Scientist: The surface this antibody Fv covers is a patch of strands and loops, edged by an acidic helix, on a DUF1828 domain-containing protein from Dolosigranulum pigrum.

The target is: MTDEIISIRKLENTSPHFTVYELLTDRLNHINDHIVIYKVVNNQGQSYLEDDGWTLNELKMYGIKISGSVSERIYELLADHHVYRGFEQDNLYTGICSEDEIGDEVTSLLDVISSIYKEFLE

The starting design is: VH: QVQLVQSGAEVKKPGASVKVSCKASGYTFTSYRINWMRQAPGQGLEWMGWINPKSGKTTYADKFQGRVTFTLDTSISTAYMELSRLRSDDTAVYYCARSHSSLRPLDYWGQGTLVTVSS VL: DVVMTQSPLSLPVTLGQPASISCRSSQSLLFIDGLNYLHWYLQKPGQSPQLLIYLASRRASGVPDRFSGSGSGTDFTLKISRVEAEDVGVYYCMQSLGEPLTFGQGTKLEIK

This is the structural model for those sequences.
């Protein structure tokens, strides 16, 4: 795991089909709390990373409507980092992560989360 | 523009080796894997493996394990595929293509390199 | 290995008419991130393959909107709403969820 991860906590009883790890990172959000992301691992050991919807939900809590030019700008930021927006949960997620590249995927996800916070909430 | 340019056609005898180059331009070479595929005359596509230019890690399809080697020269943004102990059924067009490590579509392909193995 | 099976293998189509190509995988390509790791390529005569559709349904840059992809899990479809002369070639599906990456046999589209 990359140097950006302070601690890892396995979440209990989430599913018989996958395991979720909570990753506490050294990156700070717009209110100086540590950004938390999640690693989701299937029974074959394949994984992806996501933010569980916190980033876009935070924008919504500040009254920012994610449509029109805001949506286009977010899409550009996500595409630049190979990160995607989930349709149903508004989560930000990577695709499948190779074990040897997971650190780079952590950095990519944190970079886009930080960029969204900086551009829209700061 | 993203571009992958491969070395020219090769004619080899059975038992020899061939080394095909794939020079990348128009993007950050270390941000994408280089995949190798081949296509025998009149046949479909077959994946041979990939190399990650950032880490140097390689994965070879089982069929080619022990006969194929992927290498890099990152200073000139070039990947190489070497196939040894050539057989007549190795006659094919060999392609390189890039993919991002997470989503893995082969979004840009080289022009192909014909390798003919005949006695 | 994940086996990819295309049908039909030969597809003669009248110019301007729709075309549909099926791709089936021996294992689900739906990953726990909700994405289907299935891609479509076109190899025009004498050319390298080119990406048309990625992740089952997303068009690659520069691909006309007459191309569309659909499906999930093990069953996927590529559709061309109105076939044009430039669409001639061999269409391949490919899965990228598991190693080795594997292709379908190809579907040769021809104008009849």
């Amino acid at each position: 795991m990359t140097d950006e991860i302070i601690s890892i906590r396995k979440l209990e009883n989430t599913s018989p089909h996958f395991t979720v790890y909570e990753l506490l990172t050294d990156r700070l959000n717009h209110i100086n709390d540590h950004i938390v992301i999640y690693k989701v691992v299937n029974n074959q050991g394949q994984s992806y990373l996501e933010d569980d919807g916190w980033t876009l939900n935070e924008l919504k809590m500040y009254g920012i409507k994610i449509s029109g030019s805001v949506s286009e700008r977010i899409y550009e930021l996500l595409a630049d980092h190979h990160v995607y927006r989930g349709f149903e949960q508004d989560n930000l997620y990577t695709g499948i992560c190779s074990e040897d590249e997971i650190g780079d995927e952590v950095t990519s996800l944190l970079d886009v989360i930080s960029s969204i916070y900086k551009e829209f909430l700061e | 523009q993203v571009q992958l340019v491969q070395s020219g056609a090769e004619v080899k005898k059975p038992g020899a080796s061939v080394k095909v180059s794939c020079k990348a331009s128009g993007y950050t070479f270390t941000s994408y894997r280089i995949n190798w595929m081949r296509q025998a005359p009149g046949q479909g596509l077959e994946w041979m493996g990939w190399i990650n230019p950032k880490s140097g890690k390689t994965t070879y399809a089982d069929k080619f394990q022990g006969r194929v080697t992927f290498t890099l020269d990152t200073s000139i943004s070039t990947a190489y595929m070497e196939l040894s102990r050539l057989r007549s059924d190795d006659t094919a067009v060999y392609y390189c293509a890039r993919s991002h490590s997470s989503l893995r579509p082969l979004d840009y392909w080289g022009q192909g390199t014909l390798v003919t193995v005949s006695s | 290995d994940v086996v990819m099976t295309q049908s039909p293998l030969s597809l003669p189509v009248t110019l301007g008419q729709p075309a549909s190509i099926s791709c089936r995988s021996s294992q689900s390509l739906l990953f726990i991130d909700g994405l289907n790791y299935l891609h479509w390529y076109l190899q025009k005569p004498g050319q390298s393959p080119q990406l048309l559709i990625y992740l089952a349904s997303r068009r690659a840059s520069g691909v006309p909107d007459r191309f569309s992809g659909s499906g999930s899990g093990t069953d996927f479809t590529l559709k061309i709403s109105r076939v044009e002369a430039e669409d001639v070639g061999v269409y391949y599906c490919m899965q990228s969820l598991g190693e080795p990456l594997t292709f379908g046999q190809g579907t040769k589209l021809e104008i009849k």

Colleague: Every structure and binding effect here is computed, not measured. Numbering is sequential along each chain. Binder residues are marked heavy or light, and the rest are the target's. Each round makes a substitution in the template, the best design so far.

Scientist: Relative to the start, is light D33->L predicted to bind tighter or looser?

Colleague: Far looser. The aspartate, in CDR-L1, rests against Y48. Leucine yields no reliable model of the complex, so a need for a small polar group here is only an inference.

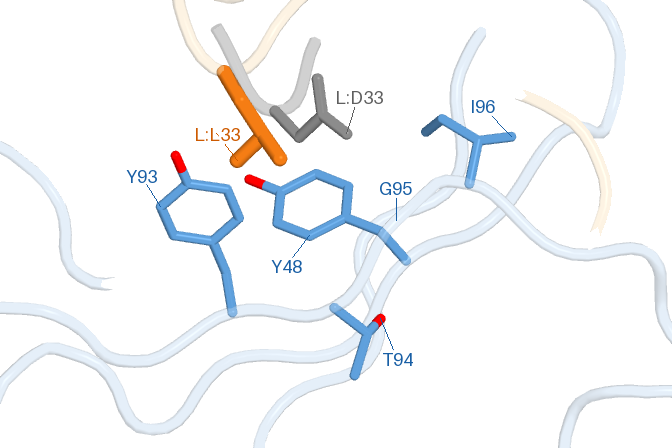
Light D33->L is shown near Y48 and Y93, with the old side chain gray, the new one orange and target residues blue. Dashes in these pictures mark polar contacts in a single prediction; some don't hold up in repeat predictions, and the text doesn't count them.

Scientist: Can light L35->D out-bind the template?

Colleague: Yes, in the predictions it can, and it becomes the template. Both residues lie against Y93 from CDR-L1, but aspartate adds a hydrogen bond, which may suit that partly polar side chain. Several heavy-chain contacts also shift.

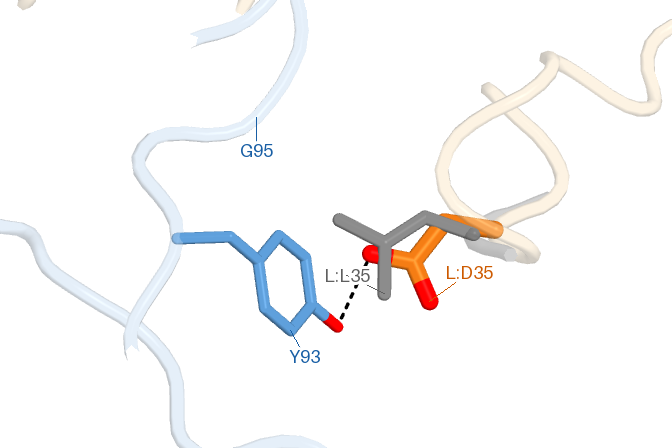
Light L35->D is shown with Y93 and G95.

Scientist: Tell me what heavy L103->H does to affinity.

Colleague: It raises predicted affinity and is carried forward. This CDR-H3 position touches I96 either way, but heavy S102 gains hydrogen bonds to E101, so the benefit may come from how the loop settles.

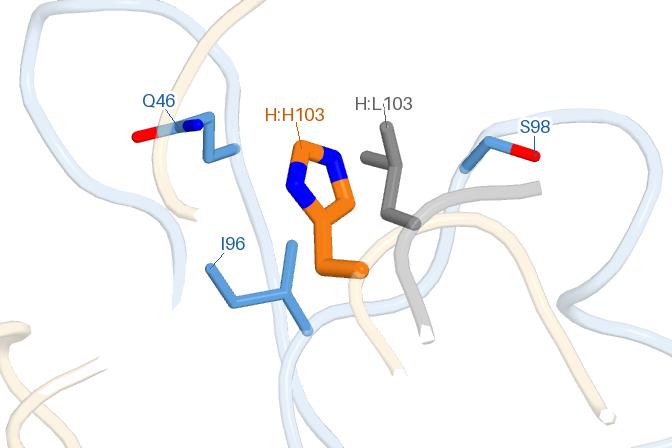
Heavy L103->H is shown with Q46, I96 and S98.

Scientist: Is light F31->L deleterious to binding?

Colleague: Yes, severely so in the predictions. The CDR-L1 phenylalanine spans Q46, S47, Y48 and I96, while leucine reaches only I96. A broad, flat ring seems necessary to cover this patch.

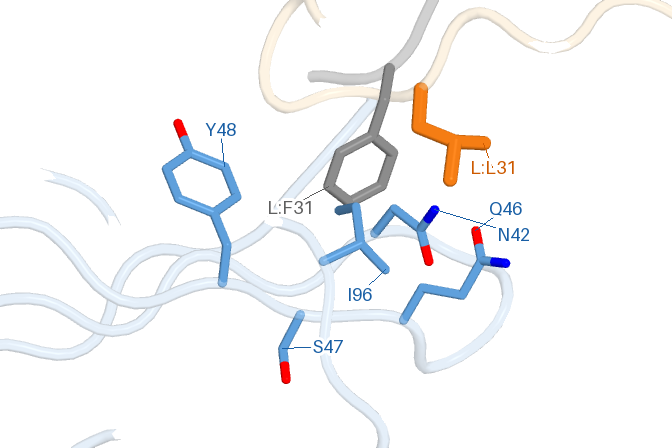
Light F31->L is shown with Q46, S47, Y48 and I96.

Scientist: Is light D35->Q a tighter or a looser binder than the template?

Colleague: Looser, as modelled. Glutamine keeps both the packing and the hydrogen bond with Y93, so the local contacts don't explain it. Aspartate's charge or shorter reach may matter.

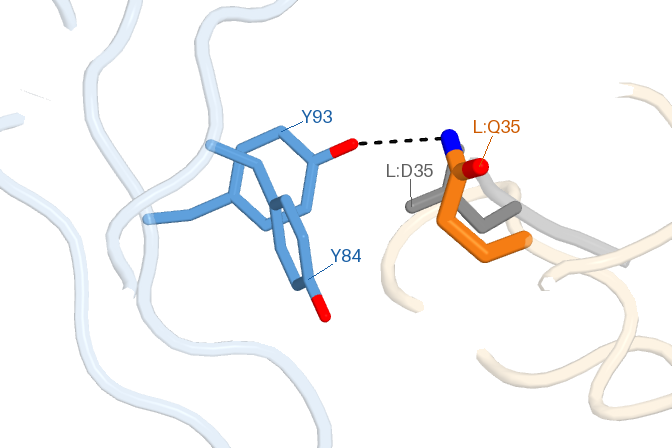
Light D35->Q is shown with Y84 and Y93.

Scientist: Can light F31->Y bind better than the template?

Colleague: No, it is predicted to fall short. Tyrosine retains most of the ring's contacts and adds hydrogen bonds to the backbone of Q46 and S47, but light I32 loses touch with V41. Perhaps accommodating the hydroxyl costs more than those bonds return.

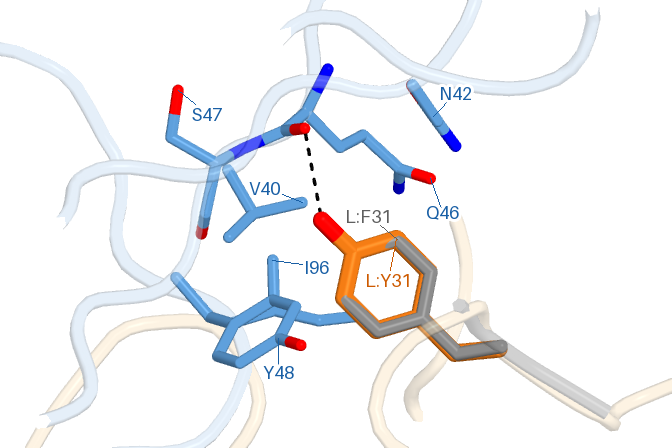
Light F31->Y is shown with N42, Q46, S47 and Y48.

Scientist: What does heavy P105->F do to affinity?

Colleague: It lowers computed affinity. The proline only grazes Y84, and the larger ring does no more. Polar contacts with the helix rearrange, which suggests that proline's rigidity helps shape CDR-H3.

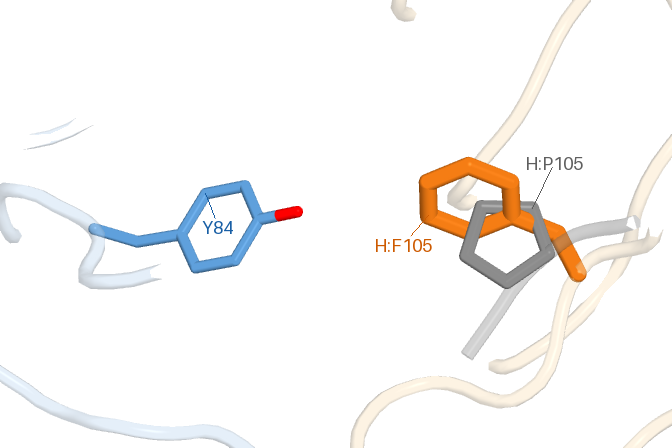
Heavy P105->F is shown with Y84.

Scientist: Does heavy H103->G harm binding?

Colleague: No, it is predicted to help, and glycine enters the template. The histidine's contact with I96 all but vanishes, and heavy K57 replaces heavy R33 in a salt bridge with D100. Those changes don't clearly explain the gain. Since histidine beats leucine and glycine beats histidine, the loop may prefer less hydrophobic bulk here.

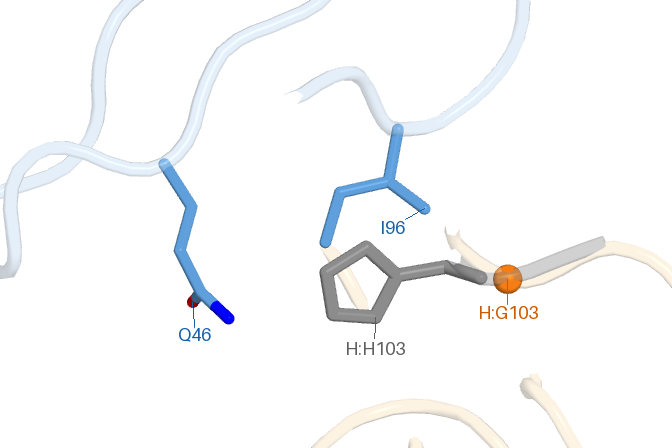
Heavy H103->G is shown with Q46 and I96.

Scientist: Against this template, is light Y37->F tighter or looser?

Colleague: Much looser, by prediction. The CDR-L1 ring still meets I96, but without the hydroxyl it loses its hydrogen bond to that residue's backbone. No other contact changes, which points to that bond as an anchor.

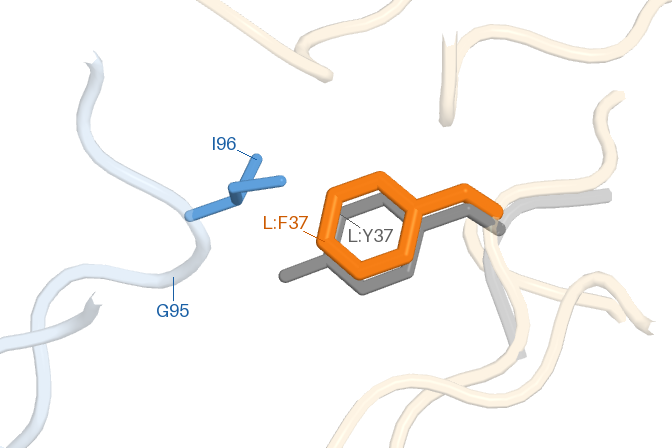
Light Y37->F is shown with G95 and I96.

Scientist: Can heavy R104->G out-bind the template?

Colleague: No, its modelled binding falls short. The CDR-H3 arginine lies along H82 and Y84, hydrogen bonding to Y84 and to the backbone of H82 and T94. Glycine holds no lasting contact, and gains by heavy Y32 and heavy R33 apparently fail to compensate.

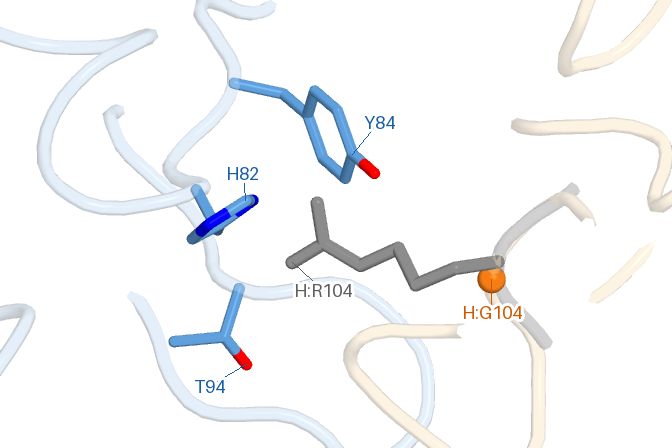
Heavy R104->G is shown with H82, Y84 and T94.

Scientist: Tell me how light I32->R affects affinity.

Colleague: It lowers predicted affinity sharply. This CDR-L1 isoleucine nestles among F18, V40, V41, N42 and Y48. With arginine, the binder cannot be placed with confidence. A long, charged side chain probably fits poorly on that largely nonpolar patch.

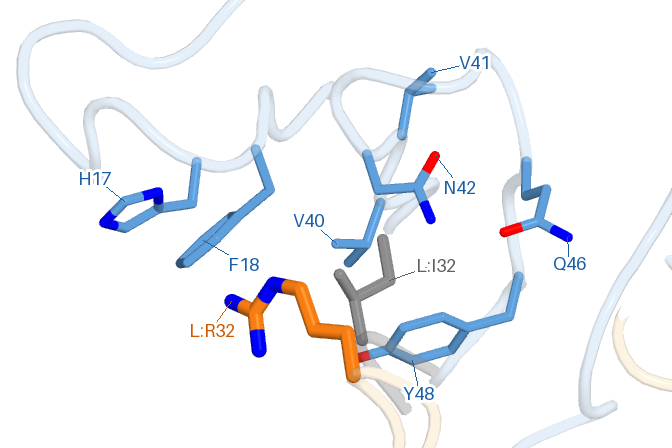
Light I32->R is shown with F18, V40, V41, N42 and Y48.

Scientist: Is heavy K54->A deleterious?

Colleague: No, it is predicted to be about neutral, and the template keeps lysine. The CDR-H2 lysine forms a salt bridge with D104, while alanine makes no persistent contact. The bridge may be worth little, as is common when water competes for both charges.

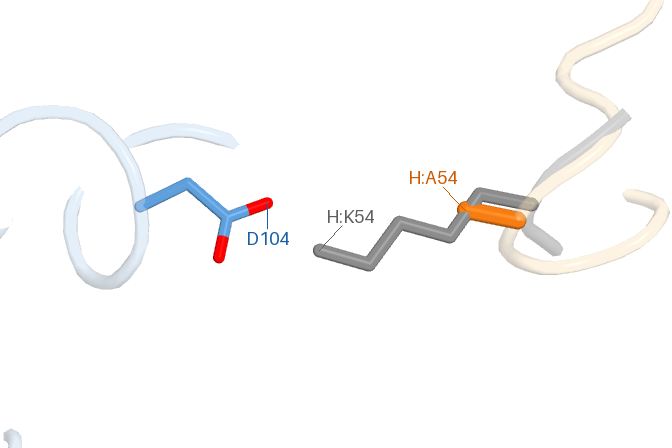
Heavy K54->A is shown with D104.

Scientist: Does light D35->I bind tighter or looser than the template?

Colleague: Looser, the predictions say. Isoleucine touches Y84 as well as Y93, but gives up the hydrogen bond to Y93, and light R58 loses its own bond to that tyrosine. Extra nonpolar contact seems a poor trade for this polar arrangement.

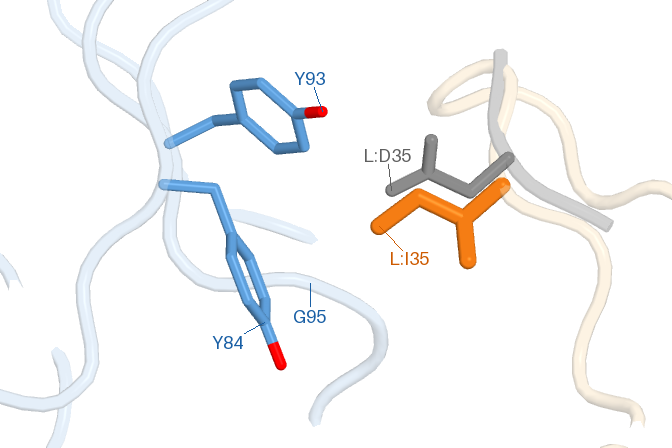
Light D35->I is shown with Y84, Y93 and G95.

Scientist: Can heavy R104->P beat the template?

Colleague: No, its expected binding is weaker. Proline merely brushes H82 and Y84 and cannot donate the arginine's hydrogen bonds. Heavy S102 also loses its bonds to E101. With both flexible glycine and rigid proline falling short, the missing arginine side chain is the likely cause.

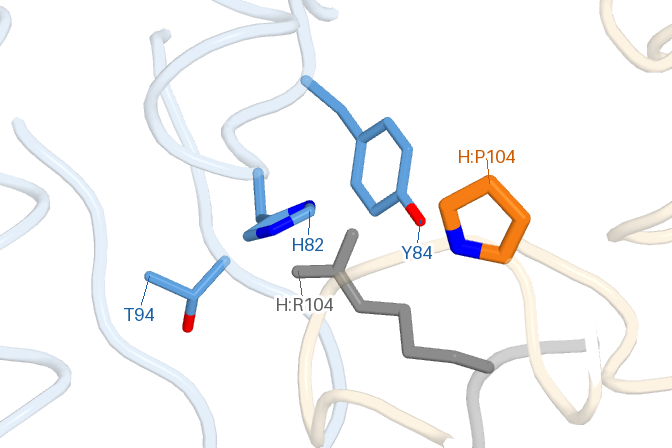
Heavy R104->P is shown with H82, Y84 and T94.

Scientist: Tell me what heavy Y32->F does to affinity.

Colleague: It leaves predicted affinity about unchanged, so tyrosine stays. The CDR-H1 tyrosine only skims H82, and phenylalanine sits against it more fully. This hydroxyl appears dispensable in the present template.

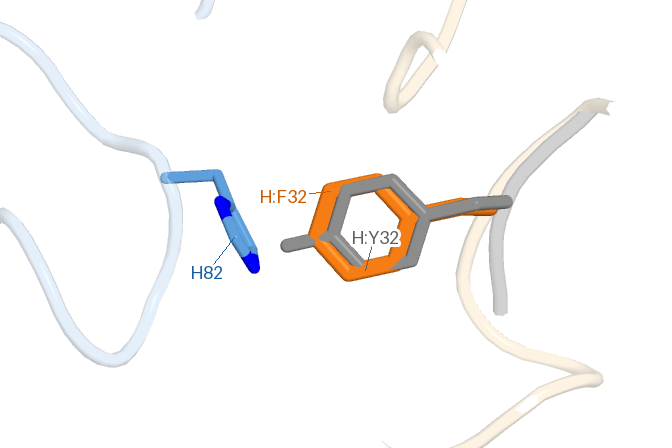
Heavy Y32->F is shown with H82.

Scientist: Which design comes out best overall?

Colleague: The one carrying light L35->D + heavy L103->G relative to the start. It is predicted to bind far better than the starting design, and its interface is modelled with confidence.

Its sequence is: VH: QVQLVQSGAEVKKPGASVKVSCKASGYTFTSYRINWMRQAPGQGLEWMGWINPKSGKTTYADKFQGRVTFTLDTSISTAYMELSRLRSDDTAVYYCARSHSSGRPLDYWGQGTLVTVSS VL: DVVMTQSPLSLPVTLGQPASISCRSSQSLLFIDGDNYLHWYLQKPGQSPQLLIYLASRRASGVPDRFSGSGSGTDFTLKISRVEAEDVGVYYCMQSLGEPLTFGQGTKLEIK

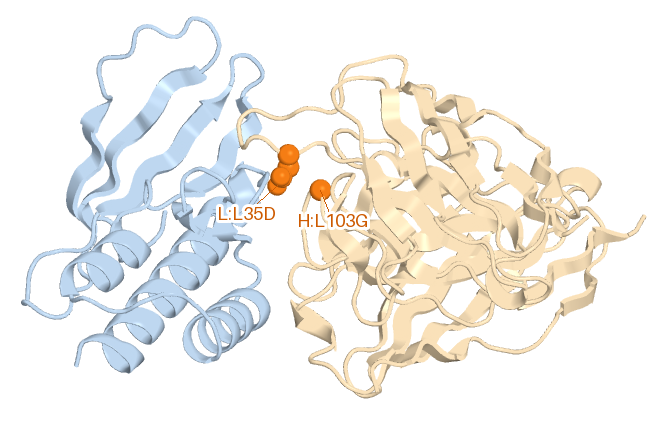
The whole final complex is shown with the target pale blue, the binder pale orange, and light L35->D + heavy L103->G as orange spheres.

Scientist: So what does this target want from a binder?

Colleague: The predictions favor a closely fitted CDR-L1, where all the largest losses occur. That means phenylalanine at light 31 across Q46, S47, Y48 and I96, a nonpolar isoleucine at light 32 by V40 and V41, and tyrosine at light 37 to bond with the I96 backbone. They also favor aspartates at light 33 and light 35, beside Y48 and Y93.

In CDR-H3 they favor glycine at heavy 103, arginine at heavy 104 to engage H82, Y84 and T94, and proline at heavy 105. Basic heavy-chain residues face the acidic helix, though the heavy K54 bridge looks optional, and heavy R33 and heavy K57 are untested.

The changes to avoid, by these predictions, are removing the ring or adding a hydroxyl at light 31, arginine at light 32, aliphatic side chains at light 33 or light 35, and loss of the hydrogen bond donors at light 37 or heavy 104. Contacts alone are an incomplete guide: glutamine at light 35 keeps them and fares worse, while glycine at heavy 103 nearly gives one up and fares better.